Engineer: A tyrosine on a target loop, set among other aromatic residues, marks this site. The target is glycerophosphoryl diester phosphodiesterase from Candidatus Kryptonia, possibly just one domain, and the binder is an 83-residue minibinder.

Target: MKSEEVFRSFFKTKSSLVIAHRGYSKIAPENTISAFKLAVRFKADMIELDVRITKDGTPVIIHDSKVDRTTNGTGRVKNFYLWVLRELDAGSWFDHKYIGEKIPTLKEVFDAVGGKIPINIEIKSASIKDKLTEKVLAVIYENEIADNVLISSFDPRVLKNVRKLTDEIPTGFLYHYPIYFNPVRTLLNLGANVLIHNYKFTTPKLVEKLHNAGFKIFVYTVNSPNHILKMLEIGVDGIITDDVKLTRRILNSFNQT

Starting binder: MSRYERLVRKLERRLSPRQRRELRRVLRRGSHMREDFAEMIYLYLLLNPNGDAEFQNFIEAIAELIEYDKKHGGGSRSASERH

Structure prediction before any mutation:
Amino acid sequence: MKSEEVFRSFFKTKSSLVIAHRGYSKIAPENTISAFKLAVRFKADMIELDVRITKDGTPVIIHDSKVDRTTNGTGRVKNFYLWVLRELDAGSWFDHKYIGEKIPTLKEVFDAVGGKIPINIEIKSASIKDKLTEKVLAVIYENEIADNVLISSFDPRVLKNVRKLTDEIPTGFLYHYPIYFNPVRTLLNLGANVLIHNYKFTTPKLVEKLHNAGFKIFVYTVNSPNHILKMLEIGVDGIITDDVKLTRRILNSFNQT
Amino acid sequence: MSRYERLVRKLERRLSPRQRRELRRVLRRGSHMREDFAEMIYLYLLLNPNGDAEFQNFIEAIAELIEYDKKHGGGSRSASERH
């Protein structure tokens, strides 16, 4: 399948990926162009980001449904027109040197780092009313970047919708809890390429089961050296982390033993 | 009643009468249900729309988790809001 070929290409010769959670968010404000450019500079293998939609239908990059935590503004993302949202400072909450950072559009991220690094795009919900999935796909194809993106979601309906609309883009199923269902059959039914799982509940048995069926597993959000090492030891295929440099160092050391 | 608990009740109609009785027994176990337990149940039903052979094992695992939580407490926000 085309999506499997694209997904496999993200690994090149690597056995496990360093995935920058909202960019290099340990040293730059999350979900900003600065954080994404730093992830590229420090040799992350993939960036992860969160997409939401403005009142006027533009995909923008922000984790929370409200702007309050990561900007100088107040209110729900969905209630902002893009031009109003663009007036907000998305950097100074993190560090004064980032004054002037903006909430990016998805297109701006593709312009800044597209083609340099694979991008894992998390879609929060399958709201049919706002058509977020369809609008994200439109931006992807308009920018000719379908061979360099992964779409992930906690919402299985998002993943089913992506698979209905295209067979070219790999998808990841985000799941937070202990696995009490058949994970292989679930990924098959969703047409997904990877399980993206809470590291606290990820077991060697789950990893082995997925690998025996030809599937990959990423874990999130892993920031401590001991947890990073433990996840590598059980064979996970990617580590979603806030600390790119630390995780790269541990991964390089792990591969030398 | 939580958002995910309402969603669970909409999807339970796809289950057999026996499976629905088992699910309702688990849902009634607490006077309230943590949002993460409701989300787990909702996701299971969404992924397995007609029930399956593993339904009994799943519902027993959830019942055990609910019983454990009553003794130890826990959070109430959904995972999508945390990640």

Analyst: That tyrosine is the target's Tyr180. All structures and outcomes here are computed rather than measured.

Engineer: Binder Ser80, in the tail loop, has no steady target contact. What does Ser80 to Trp do?

Analyst: The mutant ranks higher and becomes the running best. Trp80 lies against the target's Tyr177, Pro178 and Phe201, and its backbone hydrogen-bonds to His176. The broad ring probably helps by covering nonpolar surface.

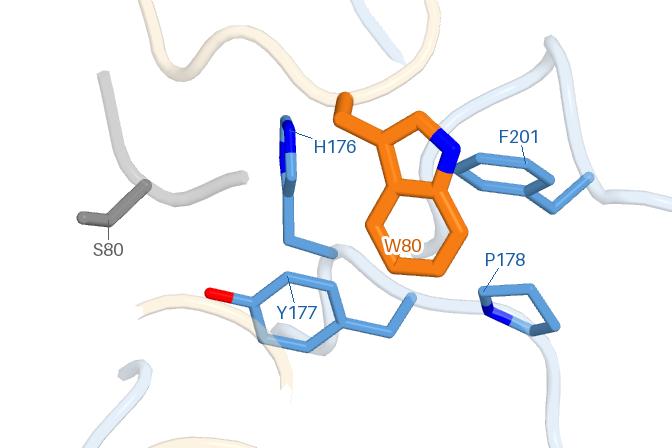
Ser80 to Trp near target His176, Tyr177, Pro178 and Phe201, with the old side chain gray, the new orange and target residues blue. Dashes in these pictures mark polar contacts in a single prediction; some don't hold up in repeat predictions, and the text doesn't count them.

Engineer: Binder Leu46, in helix 3, touches target Pro156. What about Leu46 to Ala?

Analyst: This is expected to be a much stronger binder, and it is carried forward. Ala46 only grazes Pro156, but the pose shifts: binder Tyr42 gains hydrogen bonds to target Asp155 and Arg157, while some other contacts lapse. Removing bulk may let the helix settle better.

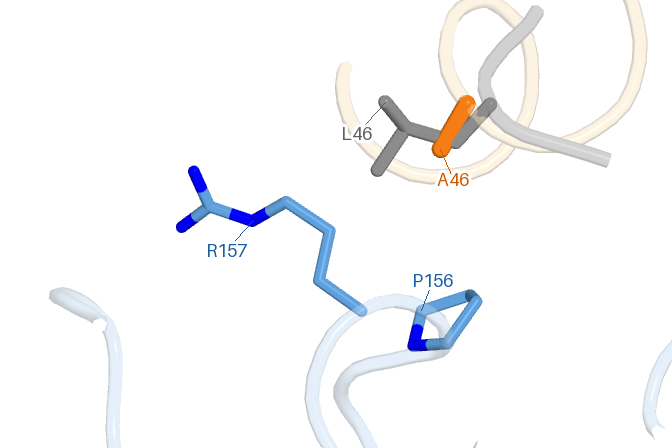
Leu46 to Ala, with target Pro156 and Arg157.

Engineer: On the same helix, Leu43 rests against the target's Pro156 and Tyr175. And Leu43 to Lys?

Analyst: It ranks far lower, and no reliable pose emerges. A long, charged side chain probably fits poorly against those rings.

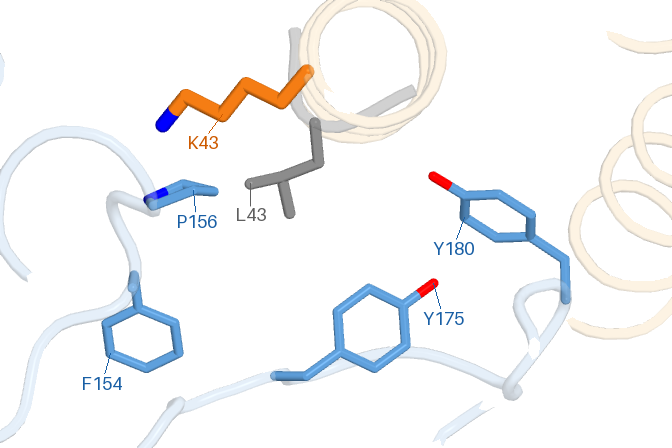
Leu43 to Lys, laid onto the earlier pose, with target Phe154, Pro156, Tyr175 and Tyr180.

Engineer: Asp36, also in helix 3, touches and hydrogen-bonds to target Tyr177. How does Asp36 to Val fare?

Analyst: It is inferior by the score. Valine still touches Tyr177 but cannot make that bond. Binder Glu39 bonds to the tyrosine instead, while Tyr42 loses its bond to target Arg157. Aspartate's polar tip seems useful here.

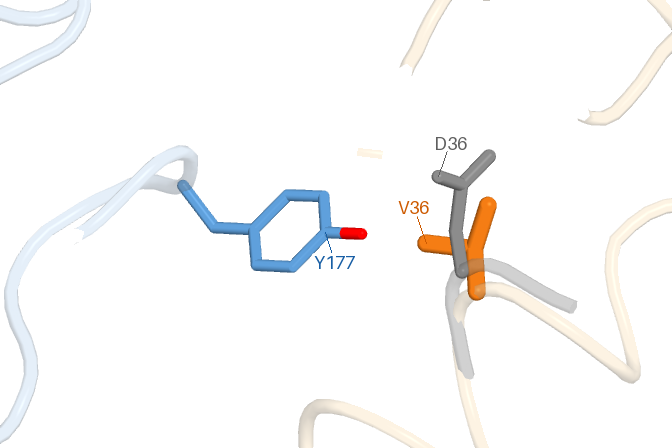
Asp36 to Val, with target Tyr177.

Engineer: Binder Phe58, in helix 4, leans on target Tyr180. What follows from Phe58 to Lys?

Analyst: A much weaker binder is expected, with no dependable placement. Lysine likely cannot replace the contact between two aromatic rings.

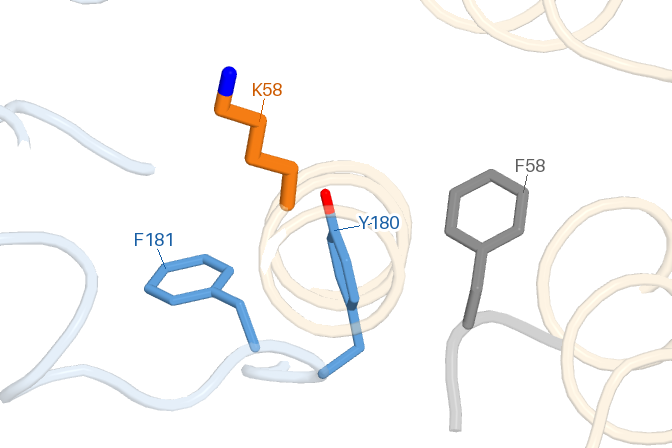
Phe58 to Lys, laid onto the earlier pose, with target Tyr180 and Phe181.

Engineer: Take Met40 to Ser with Trp80 to Tyr. Met40, in helix 3, meets target Tyr177, while Trp80 now lacks a steady partner.

Analyst: The pair ranks lower. Ser40 scarcely reaches Tyr177, and Tyr80 just brushes target His63. Losing methionine's nonpolar reach could matter, but the two effects cannot be separated.

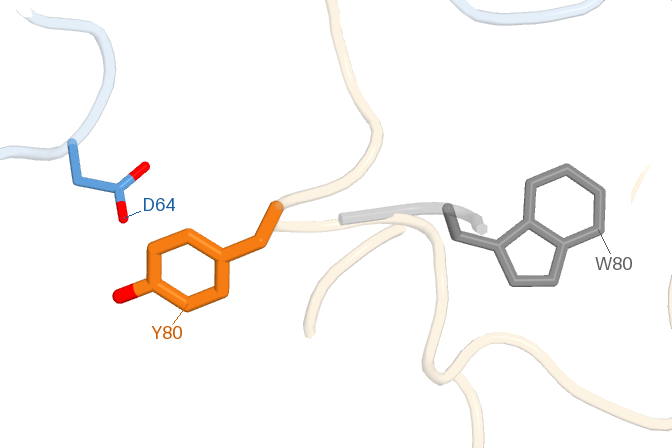
Trp80 to Tyr, with the old binder laid onto the new pose and target Asp64 drawn.

Engineer: Tyr44, in helix 3, touches target Tyr180 and makes a backbone hydrogen bond with it. Loop residue Glu54 meets target Phe181 and forms a salt bridge with Arg185. What of Tyr44 to Lys plus Glu54 to Tyr?

Analyst: By the score it is far inferior, and its pose is uncertain. An aromatic contact and a charge pair are removed together, so neither can take the blame alone.

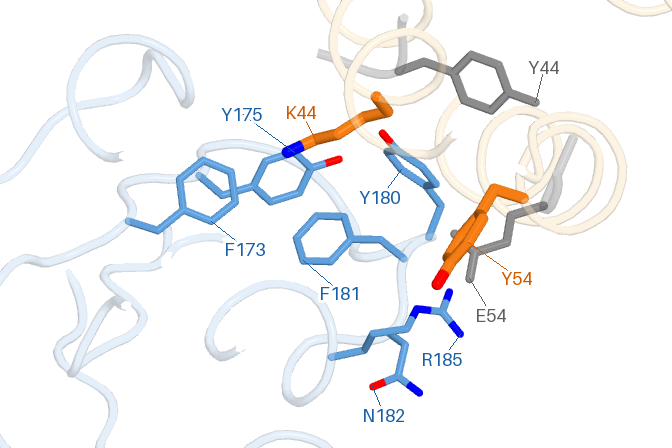
Tyr44 to Lys and Glu54 to Tyr, laid onto the earlier pose, near target Tyr180, Phe181 and Arg185.

Engineer: What if binder Leu43, against target Pro156 and Tyr175, changes to Arg?

Analyst: That mutant ranks far lower. Arg43 lies along target Phe154 and hydrogen-bonds to its backbone, but leucine's contacts vanish, and binder Tyr42 no longer rests on target Asp155. Arginine may be too long for this spot.

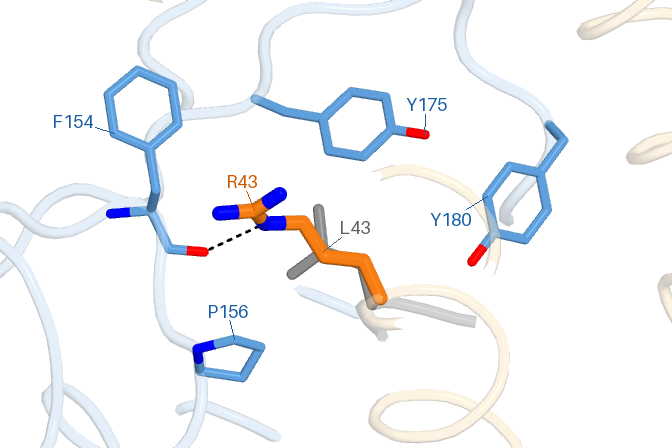
Leu43 to Arg, with target Phe154, Pro156, Tyr175 and Tyr180.

Engineer: The binder's Tyr44 and Phe58 both touch target Tyr180. How about Tyr44 to Phe with Phe58 to Gln?

Analyst: The prediction is a much weaker binder, without a trustworthy pose. Position 44 keeps its ring, so I suspect the loss of Phe58, as with lysine there. The missing tyrosine hydroxyl could also contribute.

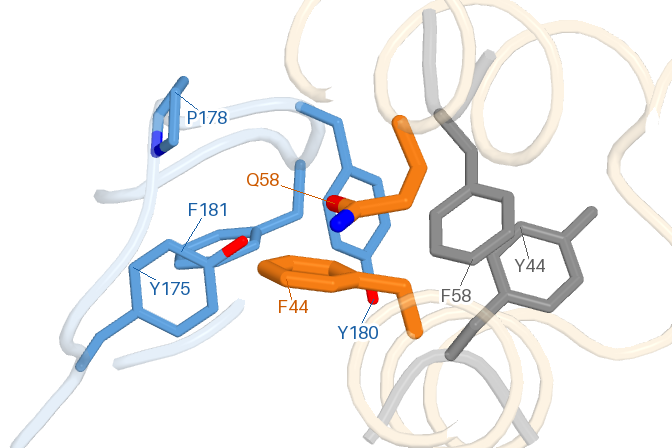
Tyr44 to Phe and Phe58 to Gln, laid onto the earlier pose, with target Tyr175, Pro178, Tyr180 and Phe181.

Engineer: The binder's terminal His83 nestles among target Glu48, Phe154, Leu174 and Tyr220. It hydrogen-bonds to Glu122 and makes backbone bonds with Arg22 and His63. And His83 to Arg?

Analyst: It ranks about level, so histidine stays. Arg83 keeps the His63 bond and touches Phe154 and His176. Despite its many contacts, histidine appears replaceable.

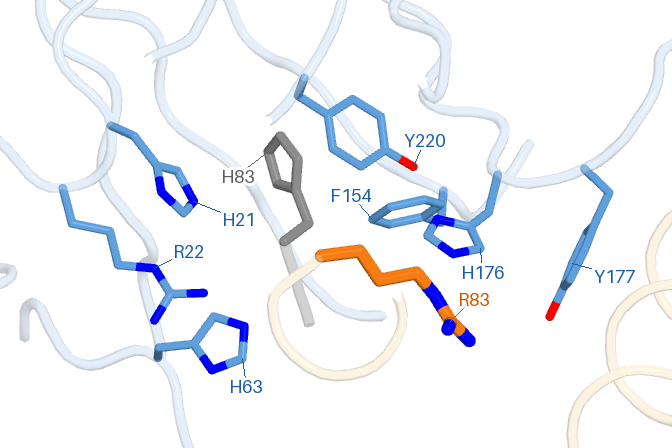
His83 to Arg, with target residues including Arg22, His63, Phe154, His176 and Tyr220.

Engineer: How does Leu43 to Phe do, where leucine meets the target's Pro156 and Tyr175?

Analyst: It is far inferior by the score, with no convincing pose. Phenylalanine is nonpolar too, which suggests that size matters here, beyond charge.

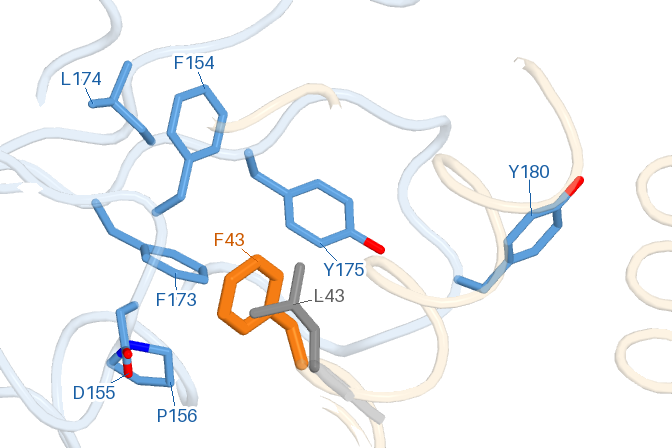
Leu43 to Phe, with surrounding target residues including Phe154, Pro156, Tyr175 and Tyr180.

Engineer: Consider Leu43 to Arg with Glu54 to Trp. Leucine touches target Pro156 and Tyr175, and glutamate touches Phe181 and pairs with Arg185.

Analyst: Together they rank far lower. Arg43 bonds to the Phe154 backbone and touches Tyr175, while Trp54 covers Tyr180 and Phe181 without the salt bridge. Arginine alone fares similarly and probably explains the drop.

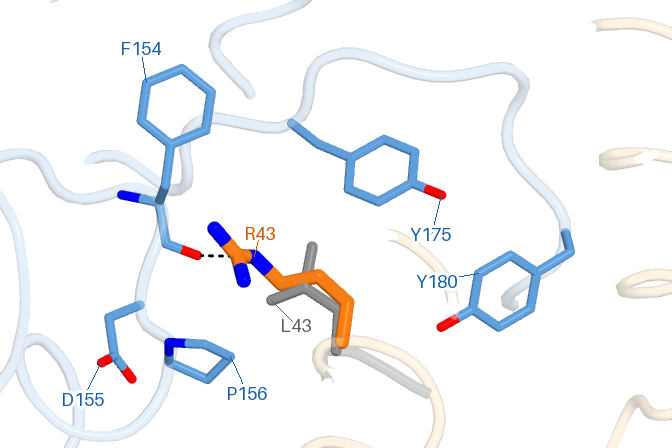
Leu43 to Arg, with target Phe154, Asp155, Pro156, Tyr175 and Tyr180.

Engineer: Leu47, in helix 3, sits among target Pro156, Phe181 and Thr186. What comes of Leu47 to Tyr?

Analyst: It is expected to be a weaker binder. Tyr47 trades Phe181 for Phe173, and binder Tyr42 stops resting on target Asp155. The larger ring may nudge the helix out of position.

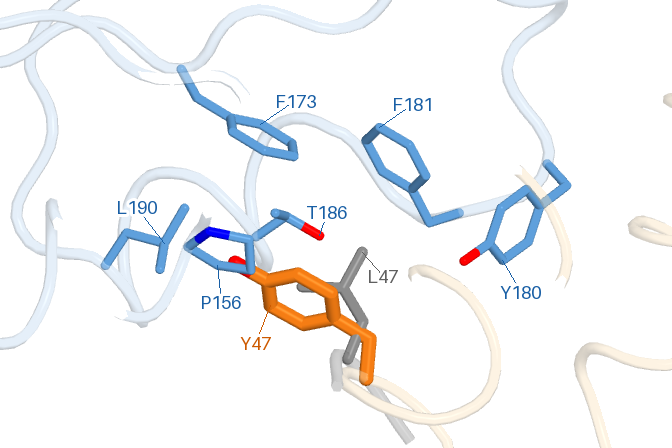
Leu47 to Tyr, with target Pro156, Phe173, Tyr180, Phe181, Thr186 and Leu190.

Engineer: And Glu54 to Thr, where glutamate touches target Phe181 and pairs with Arg185?

Analyst: The ranking is essentially unchanged, and glutamate stays. Thr54 holds no steady contact, so the salt bridge seems dispensable. That casts suspicion on Lys44 in the earlier pair, though Tyr54 may bring its own cost.

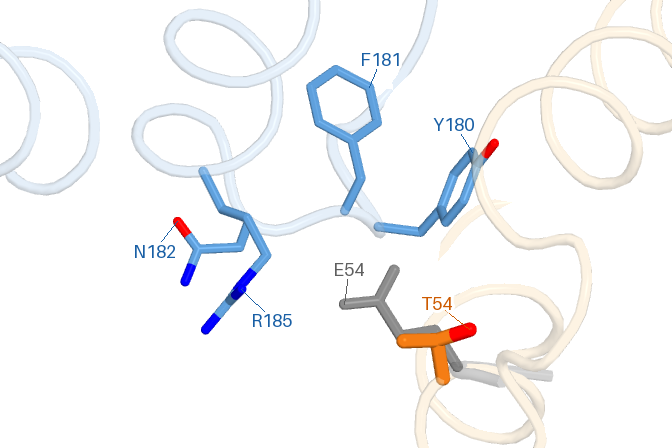
Glu54 to Thr, with target Tyr180, Phe181, Asn182 and Arg185.

Engineer: What about Leu43 to Thr with Trp80 to Ala? Leucine contacts target Pro156 and Tyr175, and tryptophan has no stable partner.

Analyst: This mutant is superior by the score and becomes the running best. Thr43 touches Tyr175, and the Ala80 backbone hydrogen-bonds to target His63. Binder Ala46 now rests on Pro156, and Ala61 on Tyr180. Smaller side chains may allow a closer fit, but neither change can be credited alone.

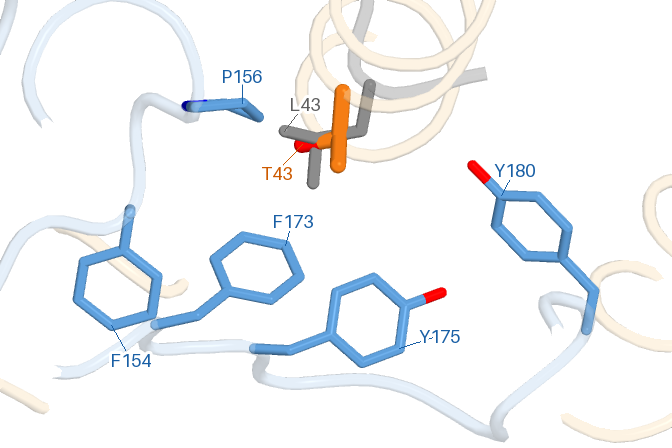
Leu43 to Thr, with target Phe154, Pro156, Phe173, Tyr175 and Tyr180.

Engineer: Which design is best overall?

Analyst: That one, carrying Leu43 to Thr, Leu46 to Ala and Ser80 to Ala by way of Trp. It ranks far higher than the start, with a confidently predicted interface.

Final binder: MSRYERLVRKLERRLSPRQRRELRRVLRRGSHMREDFAEMIYTYLALNPNGDAEFQNFIEAIAELIEYDKKHGGGSRSAAERH

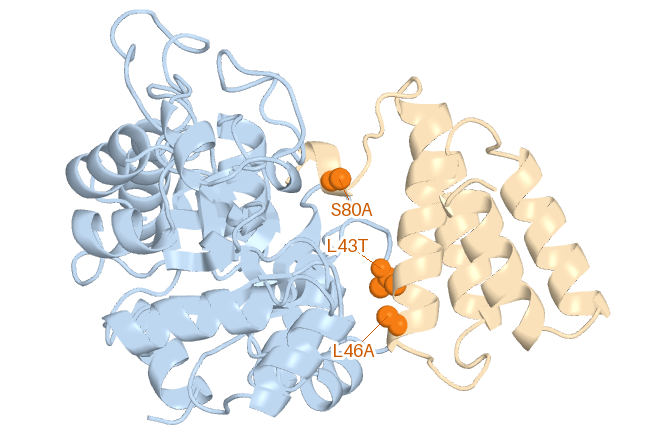
The final complex, with the target pale blue, the binder pale orange and side chains that differ from the start as orange spheres.

Engineer: So what does this target want?

Analyst: The predictions favor a binder with aromatic Phe58, and probably Tyr44, against target Tyr180. Target Tyr177 suits a hydrogen-bonding Asp36 and perhaps a nonpolar Met40, while binder Tyr42 supplies a bond to target Asp155. Along the target's Pro156 and Tyr175, they favor compact side chains: alanine at 46, threonine or leucine at 43, and leucine at 47. Binder positions 54 and 83 look more tolerant, and the choice at 80 appears to depend on the pose. They disfavor lysine, arginine or phenylalanine at 43, tyrosine at 47, valine at 36, and a polar replacement for the ring at 58.